Researcher: The target is a bacterial response regulatory domain-containing protein: MSDIPKVLIADDEQTCIDFVRASLSDMPCEVLEAFDGQQALDVARKHHPQLIILDIQMPERSGFDVFVELKKDEALASVPVIMMTALGERLGLQFDEKEMGEYMGTEPEAYIDKPVDGASLKETVARLLEQAQA

The starting nanobody, numbered sequentially along its chain, is: QVQLQESGGGLVQPGGSLRLSCAASGSLADYNFMGWYRQAPGKQREPVAISFSEVFLKYAEPVKGRFTISRDNAQNKVYLQMNSLKPEDTAVYYCWLLNNDTNEESWGQGTQVTVSS

The predicted pose of the binder on its target:
């Protein structure tokens, strides 16, 4: 029985993790951290977060690979995922939730380009956590 | 550091086809991103096609349905099949790789593609 939702942030950069923590600091949630793609999967399987914020560029496994593995795991497939990355601007491409759905059959709940506005991140997290409640 | 070398550029008539090839000097990992960018005279370099995996491929809208990217990690190569070429496809085409372990980008020196009647 969990009274406080768990939010996992997976990013290999400590400064991004710190930014997410600060952005969510006045919300009643527990922030879990992972610093590479394999660690993200390990933490998610062990702690069963209610929301995952996932960077695409990470050592060992990309966020795309992590997303695929999360959606294959029956225990985690329903957990909302925010894809958050600077990759779109870096590559000169736009990514969106529908494209992930075309490739994998399941869309991430949000796609956020870095640098992210902290208030916008908080609003998205709050909305997704509220929607996950029955 | 990976070195990239493009080949297959040239002059072709509108409606024609070309196949670009990019050879990498080192081993490629399945999770590295590879692709093609292009730069027309007086324009900024723009993405054409990027392979995020053997199955997750993203194309720029103007080339969708006409161009096909593929990769051969065993031979350390990436390819761009360009069909139904148009004059607006005229550009220098650059092979590109992003090493996700090191966060380092590698670029080829470019190969000229000219579509003209």

Modeller: All structures and effects on binding here come from computation, not experiment.

Researcher: What does Y31R/F56L do to the nanobody?

Modeller: Predicted binding is about the same, so the starting design remains the baseline. In CDR1, R31 rests against target E60, which Y31 only grazes. In CDR2, L56 keeps the phenylalanine's contacts with target F64 and Y103 but loses M100. A small gain may offset a small loss.

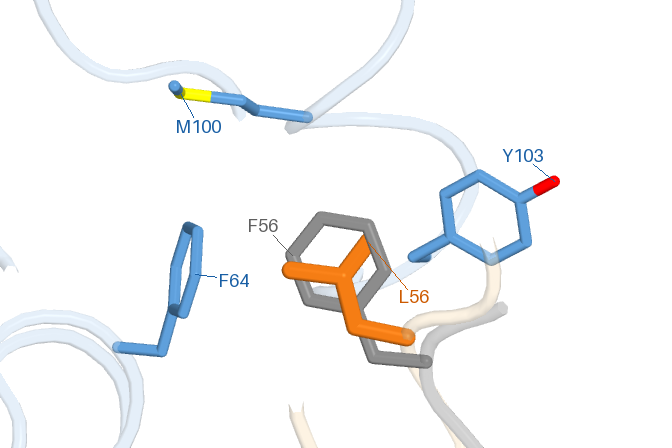
F56L near target F64, M100 and Y103, with the old side chain gray, the new one orange and target residues blue. Each close-up shows one of several predicted models, with close polar atoms joined by dashes; only those that persist from model to model count as bonds in the text.

Researcher: And L57M/L98Y?

Modeller: This mutant is predicted to bind more weakly. In the baseline, the backbone of CDR2's L57 hydrogen-bonds to target Y103, and CDR3's L98 lies against target R90. The mutant has no reliable pose, so its contacts cannot explain the loss.

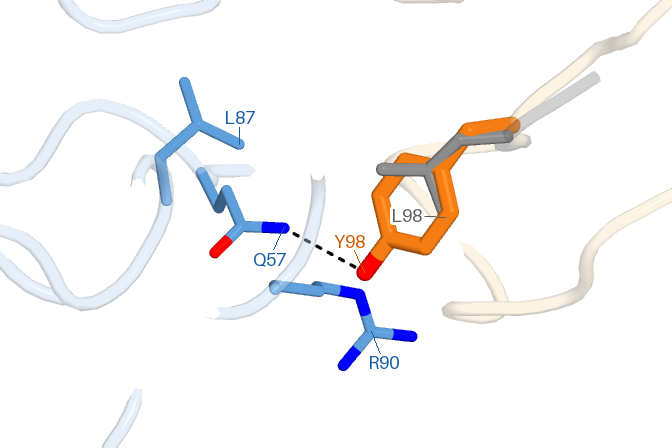
L98Y beside target Q57, L87 and R90.

Researcher: What about I50Y/L98R?

Modeller: Predicted binding is much weaker, and the pose is uncertain. I50 in CDR2 normally sits against target L91 and L93, where tyrosine may be too bulky. Arginine at 98 would put a positive charge beside target R90. Either could be responsible.

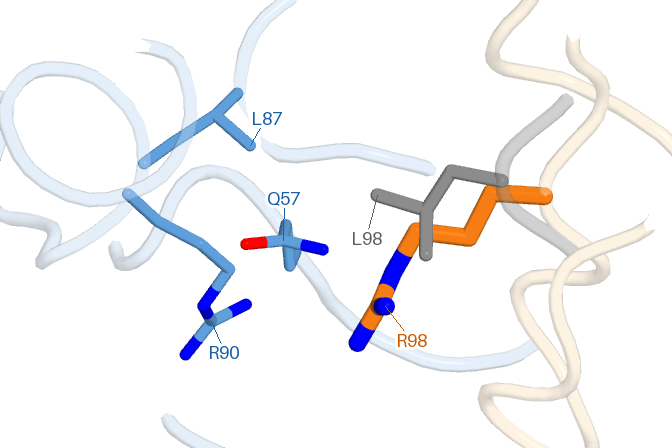
L98R with target Q57, L87 and R90.

Researcher: How does F33Q/N100Q fare?

Modeller: It is expected to bind far more weakly, with no dependable pose. F33 in CDR1 covers target I56, S62, F64 and L87, while N100 in CDR3 only brushes target Q57, M58 and P59. Replacing a ring on a largely hydrophobic patch with a polar amide seems the likelier cost.

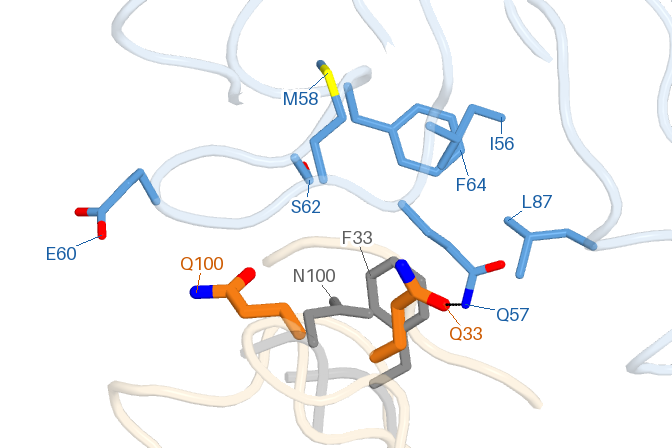
F33Q and N100Q among target I56, Q57, M58, E60, S62, F64 and L87.

Researcher: Suppose CDR3 takes W96L/L98Y.

Modeller: Much weaker binding is predicted, again without a trustworthy pose. The baseline's W96 leans on target L91, and L98 on target R90. Both L98Y mutants lose ground, which casts suspicion on the tyrosine, but shrinking the tryptophan may also remove useful packing.

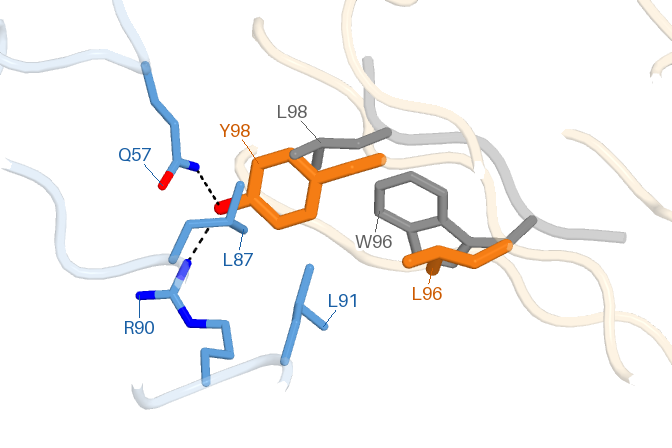
W96L and L98Y near target Q57, L87, R90 and L91.

Researcher: What happens with V55A/K58M in CDR2?

Modeller: Predicted binding is weaker. Position 55 scarcely reaches target Y103 with either side chain. K58, however, lies along target L93 and F95, hydrogen-bonds to the backbone of Q94 and forms a salt bridge with E99. Methionine keeps only the F95 contact, suggesting that this site needs lysine's charged tip as well as its hydrocarbon stem.

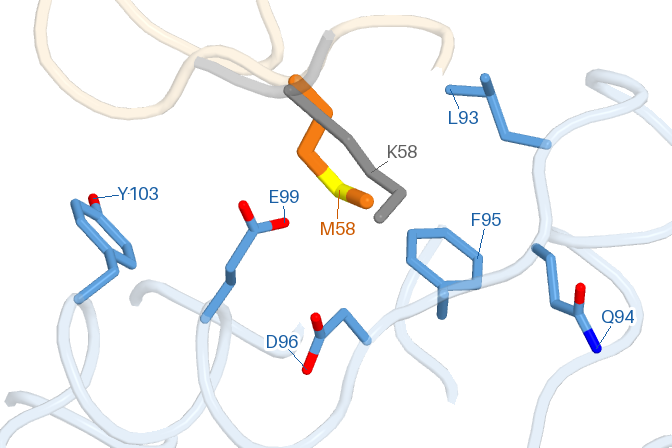
K58M with target L93, Q94, F95, D96, E99 and Y103.

Researcher: And F56Y/D101N?

Modeller: Predicted binding is stronger, and this becomes the baseline. Y56 retains the ring's contacts with target F64, M100 and Y103 and adds F95. In CDR3, D101 hydrogen-bonds to the backbone of target E60 but brings two negative charges together. Neutral N101 keeps that bond, removes the likely repulsion and also touches target P59. Both edits could contribute.

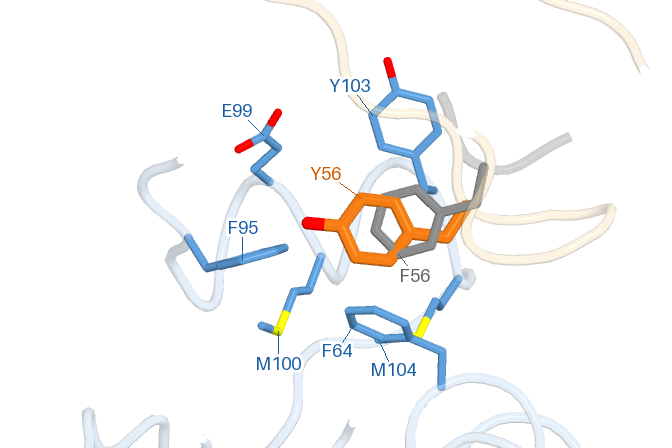
F56Y among target F64, F95, E99, M100, Y103 and M104.

Researcher: What does Y31K/F33L do in CDR1?

Modeller: It makes predicted binding much weaker. Y31 rests on target E60 in this baseline, but K31 finds no lasting contact. L33 keeps target L87 while losing I56 and S62, and binder N101 lets go of target P59 and E60. A new salt bridge from framework K64 to target E99 appears not to compensate.

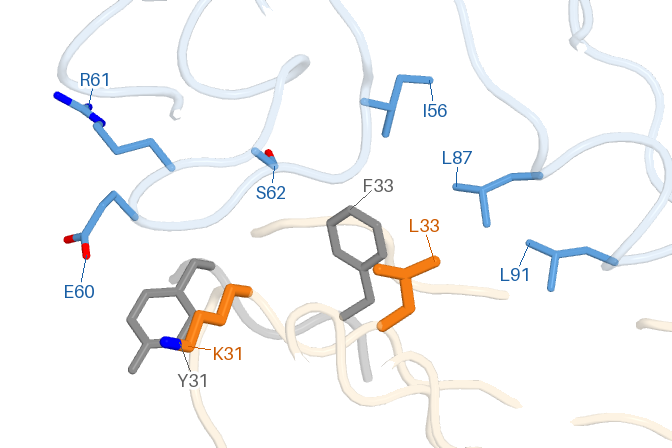
Y31K and F33L near target I56, E60, R61, S62, L87 and L91.

Researcher: How about Y59F/N103D?

Modeller: The mutant is predicted to bind more strongly, so both edits enter the baseline. CDR2 position 59 hardly touches target Y103 either way. In CDR3, N103 hydrogen-bonds to target Q57 and R90; D103 still bonds to both and adds a salt bridge with R90, a plausible source of the gain. Elsewhere, binder S53 gains a hydrogen bond to target S62, Y56 gains one to target E99, and V55 meets target F64, while Y31 leaves target E60.

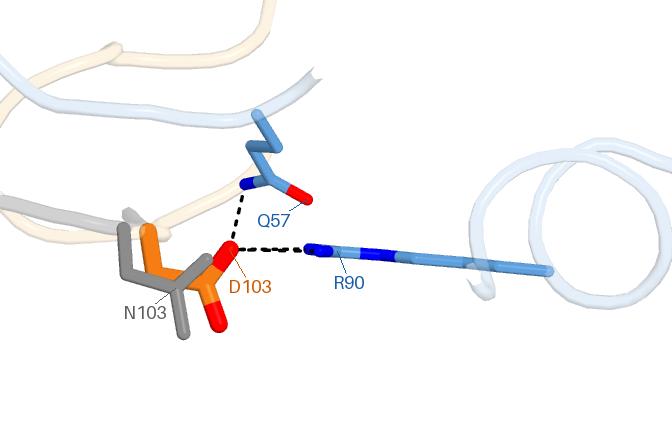
N103D beside target Q57 and R90.

Researcher: What comes of Y56A/L98I?

Modeller: Far weaker predicted binding, with no reliable pose. Alanine could hardly replace Y56's packing against target F64, F95, M100 and Y103, and cannot make its hydrogen bond to E99. Isoleucine also changes the shape offered to target R90, so the blame may be shared.

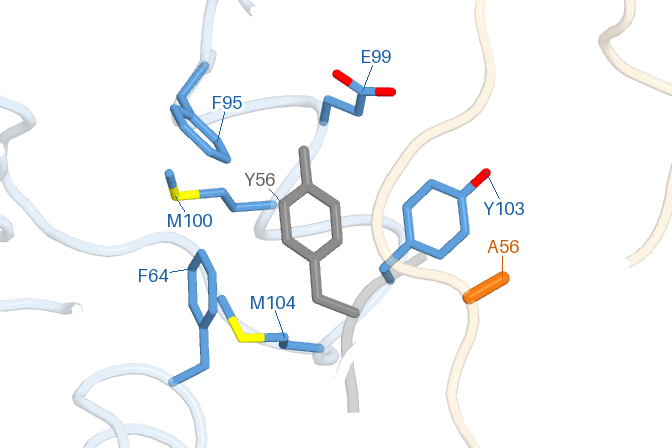
Y56A, with the mutant laid onto the earlier design's pose, among target F64, F95, E99, M100, Y103 and M104.

Researcher: And Y56D/N100Q?

Modeller: Binding is computed to be much weaker, and the pose is unresolved. Aspartate would replace the ring with a negative charge among hydrophobic side chains and near target E99. That looks more damaging than lengthening N100, which only skims target M58 and P59, although N100Q is never seen alone.

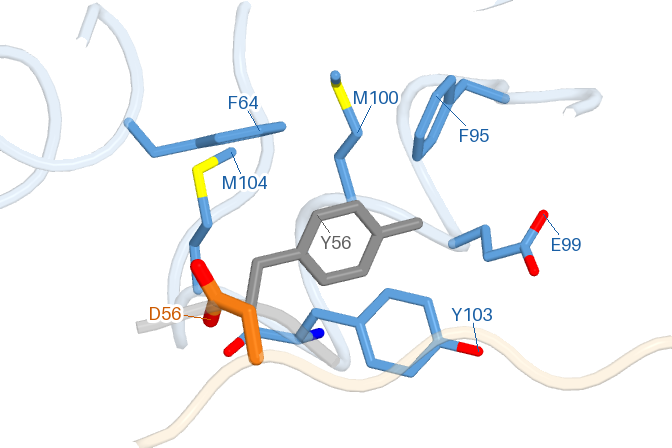
Y56D with target F64, F95, E99, M100, Y103 and M104.

Researcher: What about N32V/F33V in CDR1?

Modeller: Predicted binding is far weaker. Position 32 is marginal before and after, but V33 has no stable contact where F33 reaches target S62 and L87. Framework Y37 also loses its hydrogen bond to the target L91 backbone, and S53 its bond to target S62, though CDR2 gains contacts with target Y103 and M104. Valine is probably too short to stand in for the ring.

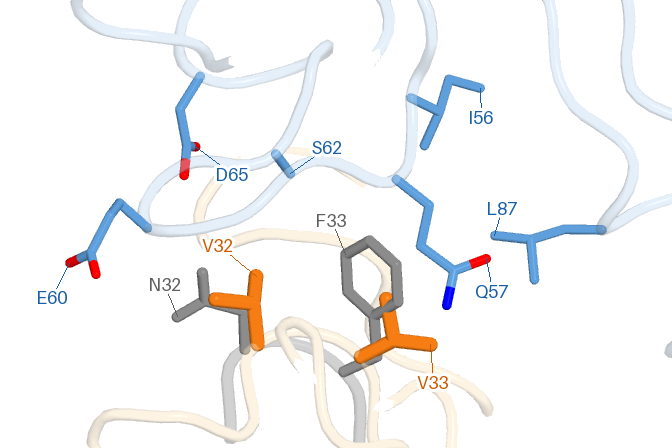
N32V and F33V near target I56, Q57, E60, S62, D65 and L87.

Researcher: How does V55G/D103N compare?

Modeller: It is predicted to bind much more weakly. N103 still hydrogen-bonds to target Q57 and R90 but cannot form the salt bridge. G55 loses valine's contact with target F64, and neighbouring Y56 loses its bond to target E99. The result fits a benefit from aspartate, but glycine may also loosen CDR2.

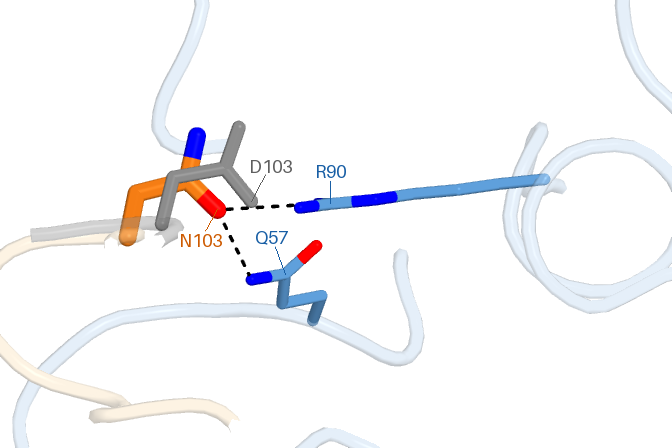
D103N beside target Q57 and R90.

Researcher: What is the effect of F52Y/S53V in CDR2?

Modeller: Much weaker binding, according to the prediction. F52 nestles among target F64, L87, L91, L93 and F95. Y52 keeps only F64 of these and instead hydrogen-bonds to target S62 and D65, the former partners of S53, while V53 makes no steady contact. The hydroxyl may draw the ring away from the hydrophobic patch.

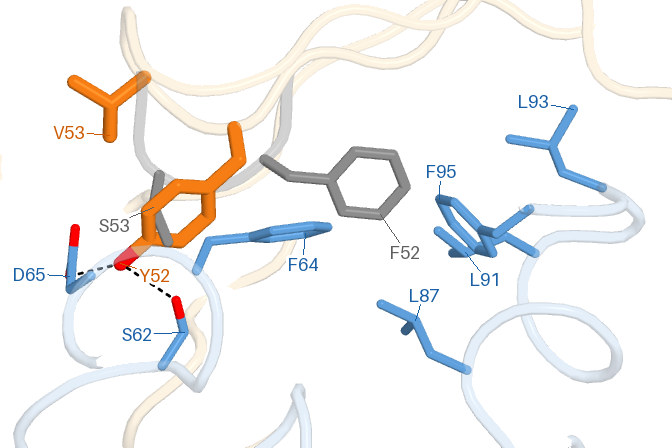
F52Y and S53V among target S62, F64, D65, L87, L91, L93 and F95.

Researcher: And N100H/D103W in CDR3?

Modeller: Predicted binding is weaker. H100, like the asparagine, stays at the fringe near target M58 and P59. W103 lies against target Q57 and M58 and keeps the backbone hydrogen bond to R90, but gives up the salt bridge and the bond to Q57. Binder L98 also comes off target R90. Extra bulk seems a poor exchange for the charge pair.

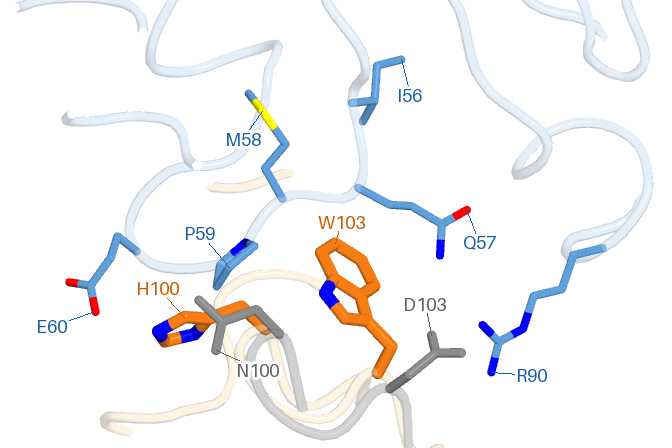
N100H and D103W near target I56, Q57, M58, P59, E60 and R90.

Researcher: What about V55M/Y56M?

Modeller: The prediction is for far weaker binding. M55 touches target V68 instead of F64. M56 keeps target F64, F95 and Y103 but loses M100 and the hydrogen bond to E99, and binder S53 loses its bond to target S62. Since the earlier mutant with leucine at 56 holds level, losing the ring may not be the whole explanation.

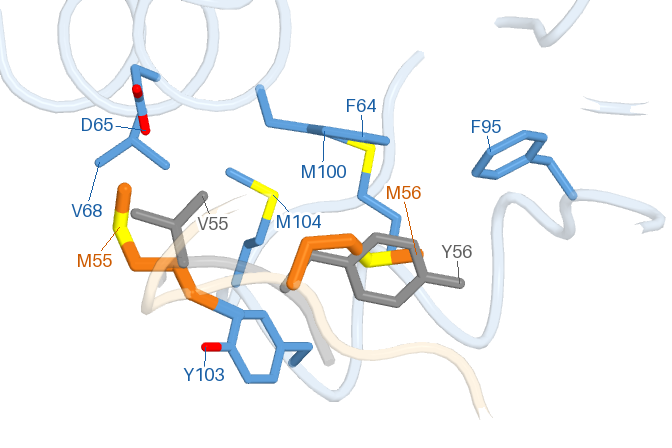
V55M and Y56M with target F64, D65, V68, F95, M100, Y103 and M104.

Researcher: How does L57Y/N101M do?

Modeller: It is expected to bind more weakly. Y57 swaps leucine's packing on target Y103 for a backbone hydrogen bond. M101 has no amide to bond with the target E60 backbone and only grazes that loop. Binder S53, V55 and Y56 each lose an interaction too, so the cost may be spread across both loops.

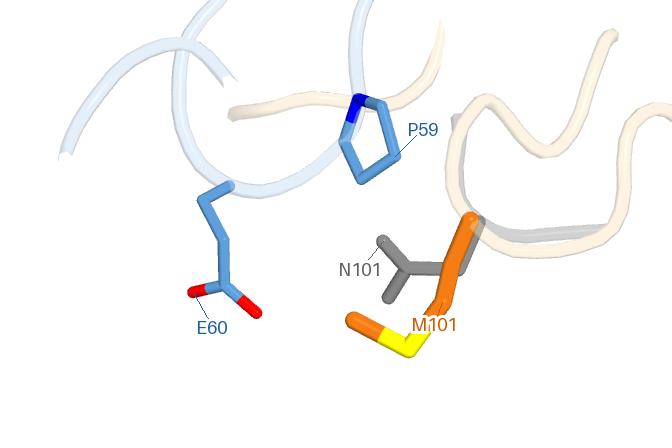
N101M beside target P59 and E60.

Researcher: And F52L/N100L?

Modeller: Predicted binding is stronger, making this the baseline. L52 touches less than phenylalanine but keeps target F64 and F95. L100 settles against target Q57 and S62, where N100 makes little contact with anything. Binder F33 gains target F64, K58 gains target F95, and L57's backbone bonds to target Y103, while S53 loses its hydrogen bonds and V55 leaves target F64. Better packing at 100 and a resettled CDR2 may both help.

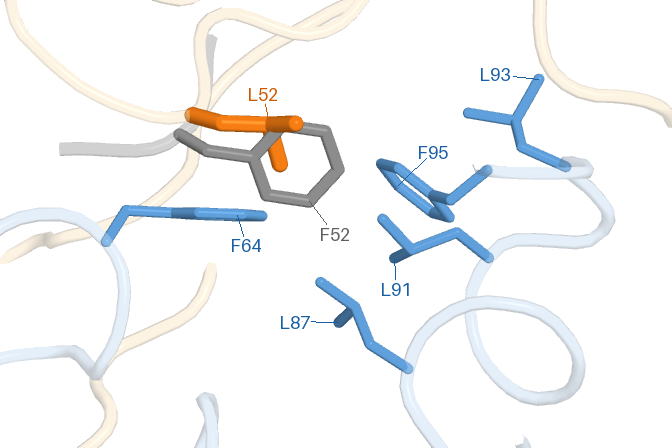
F52L among target F64, L87, L91, L93 and F95.

Researcher: Which design is best overall?

Modeller: That one, carrying F52L/F56Y/Y59F/N100L/D101N/N103D. Its predicted binding is much stronger than the starting design's, and its interface is modelled with confidence. The sequence is: QVQLQESGGGLVQPGGSLRLSCAASGSLADYNFMGWYRQAPGKQREPVAISLSEVYLKFAEPVKGRFTISRDNAQNKVYLQMNSLKPEDTAVYYCWLLNLNTDEESWGQGTQVTVSS

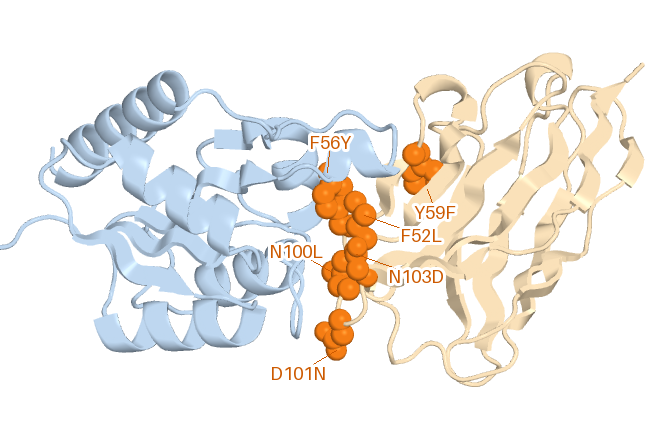
The final complex, with the target pale blue, the binder pale orange and side chains that differ from the start as orange spheres.

Researcher: What does this target want from a binder?

Modeller: The predictions favor hydrophobic cover for target F64, L87, L91, L93 and F95. On the binder, that means phenylalanine at 33, leucine at 52, and keeping I50, W96 and the framework contacts of Y37 and P47. Tyrosine suits 56, where it packs against target F64, F95, M100, Y103 and M104 while hydrogen-bonding to E99.

Around that patch, they favor complementary charges: binder K58 and K64 for target E99, and binder D103 and E105 for target R90, with L98 alongside. Near the target's Q57–S62 loop, they favor leucine at 100 and a neutral amide at 101 that bonds to the E60 backbone.

They argue against smaller or polar residues at 33, alanine or aspartate at 56, tyrosine at 50 or 52, replacing L98, removing the charge at 58 or 103, and placing like charges together. Every mutant carries two edits, so these preferences at single positions remain inferences.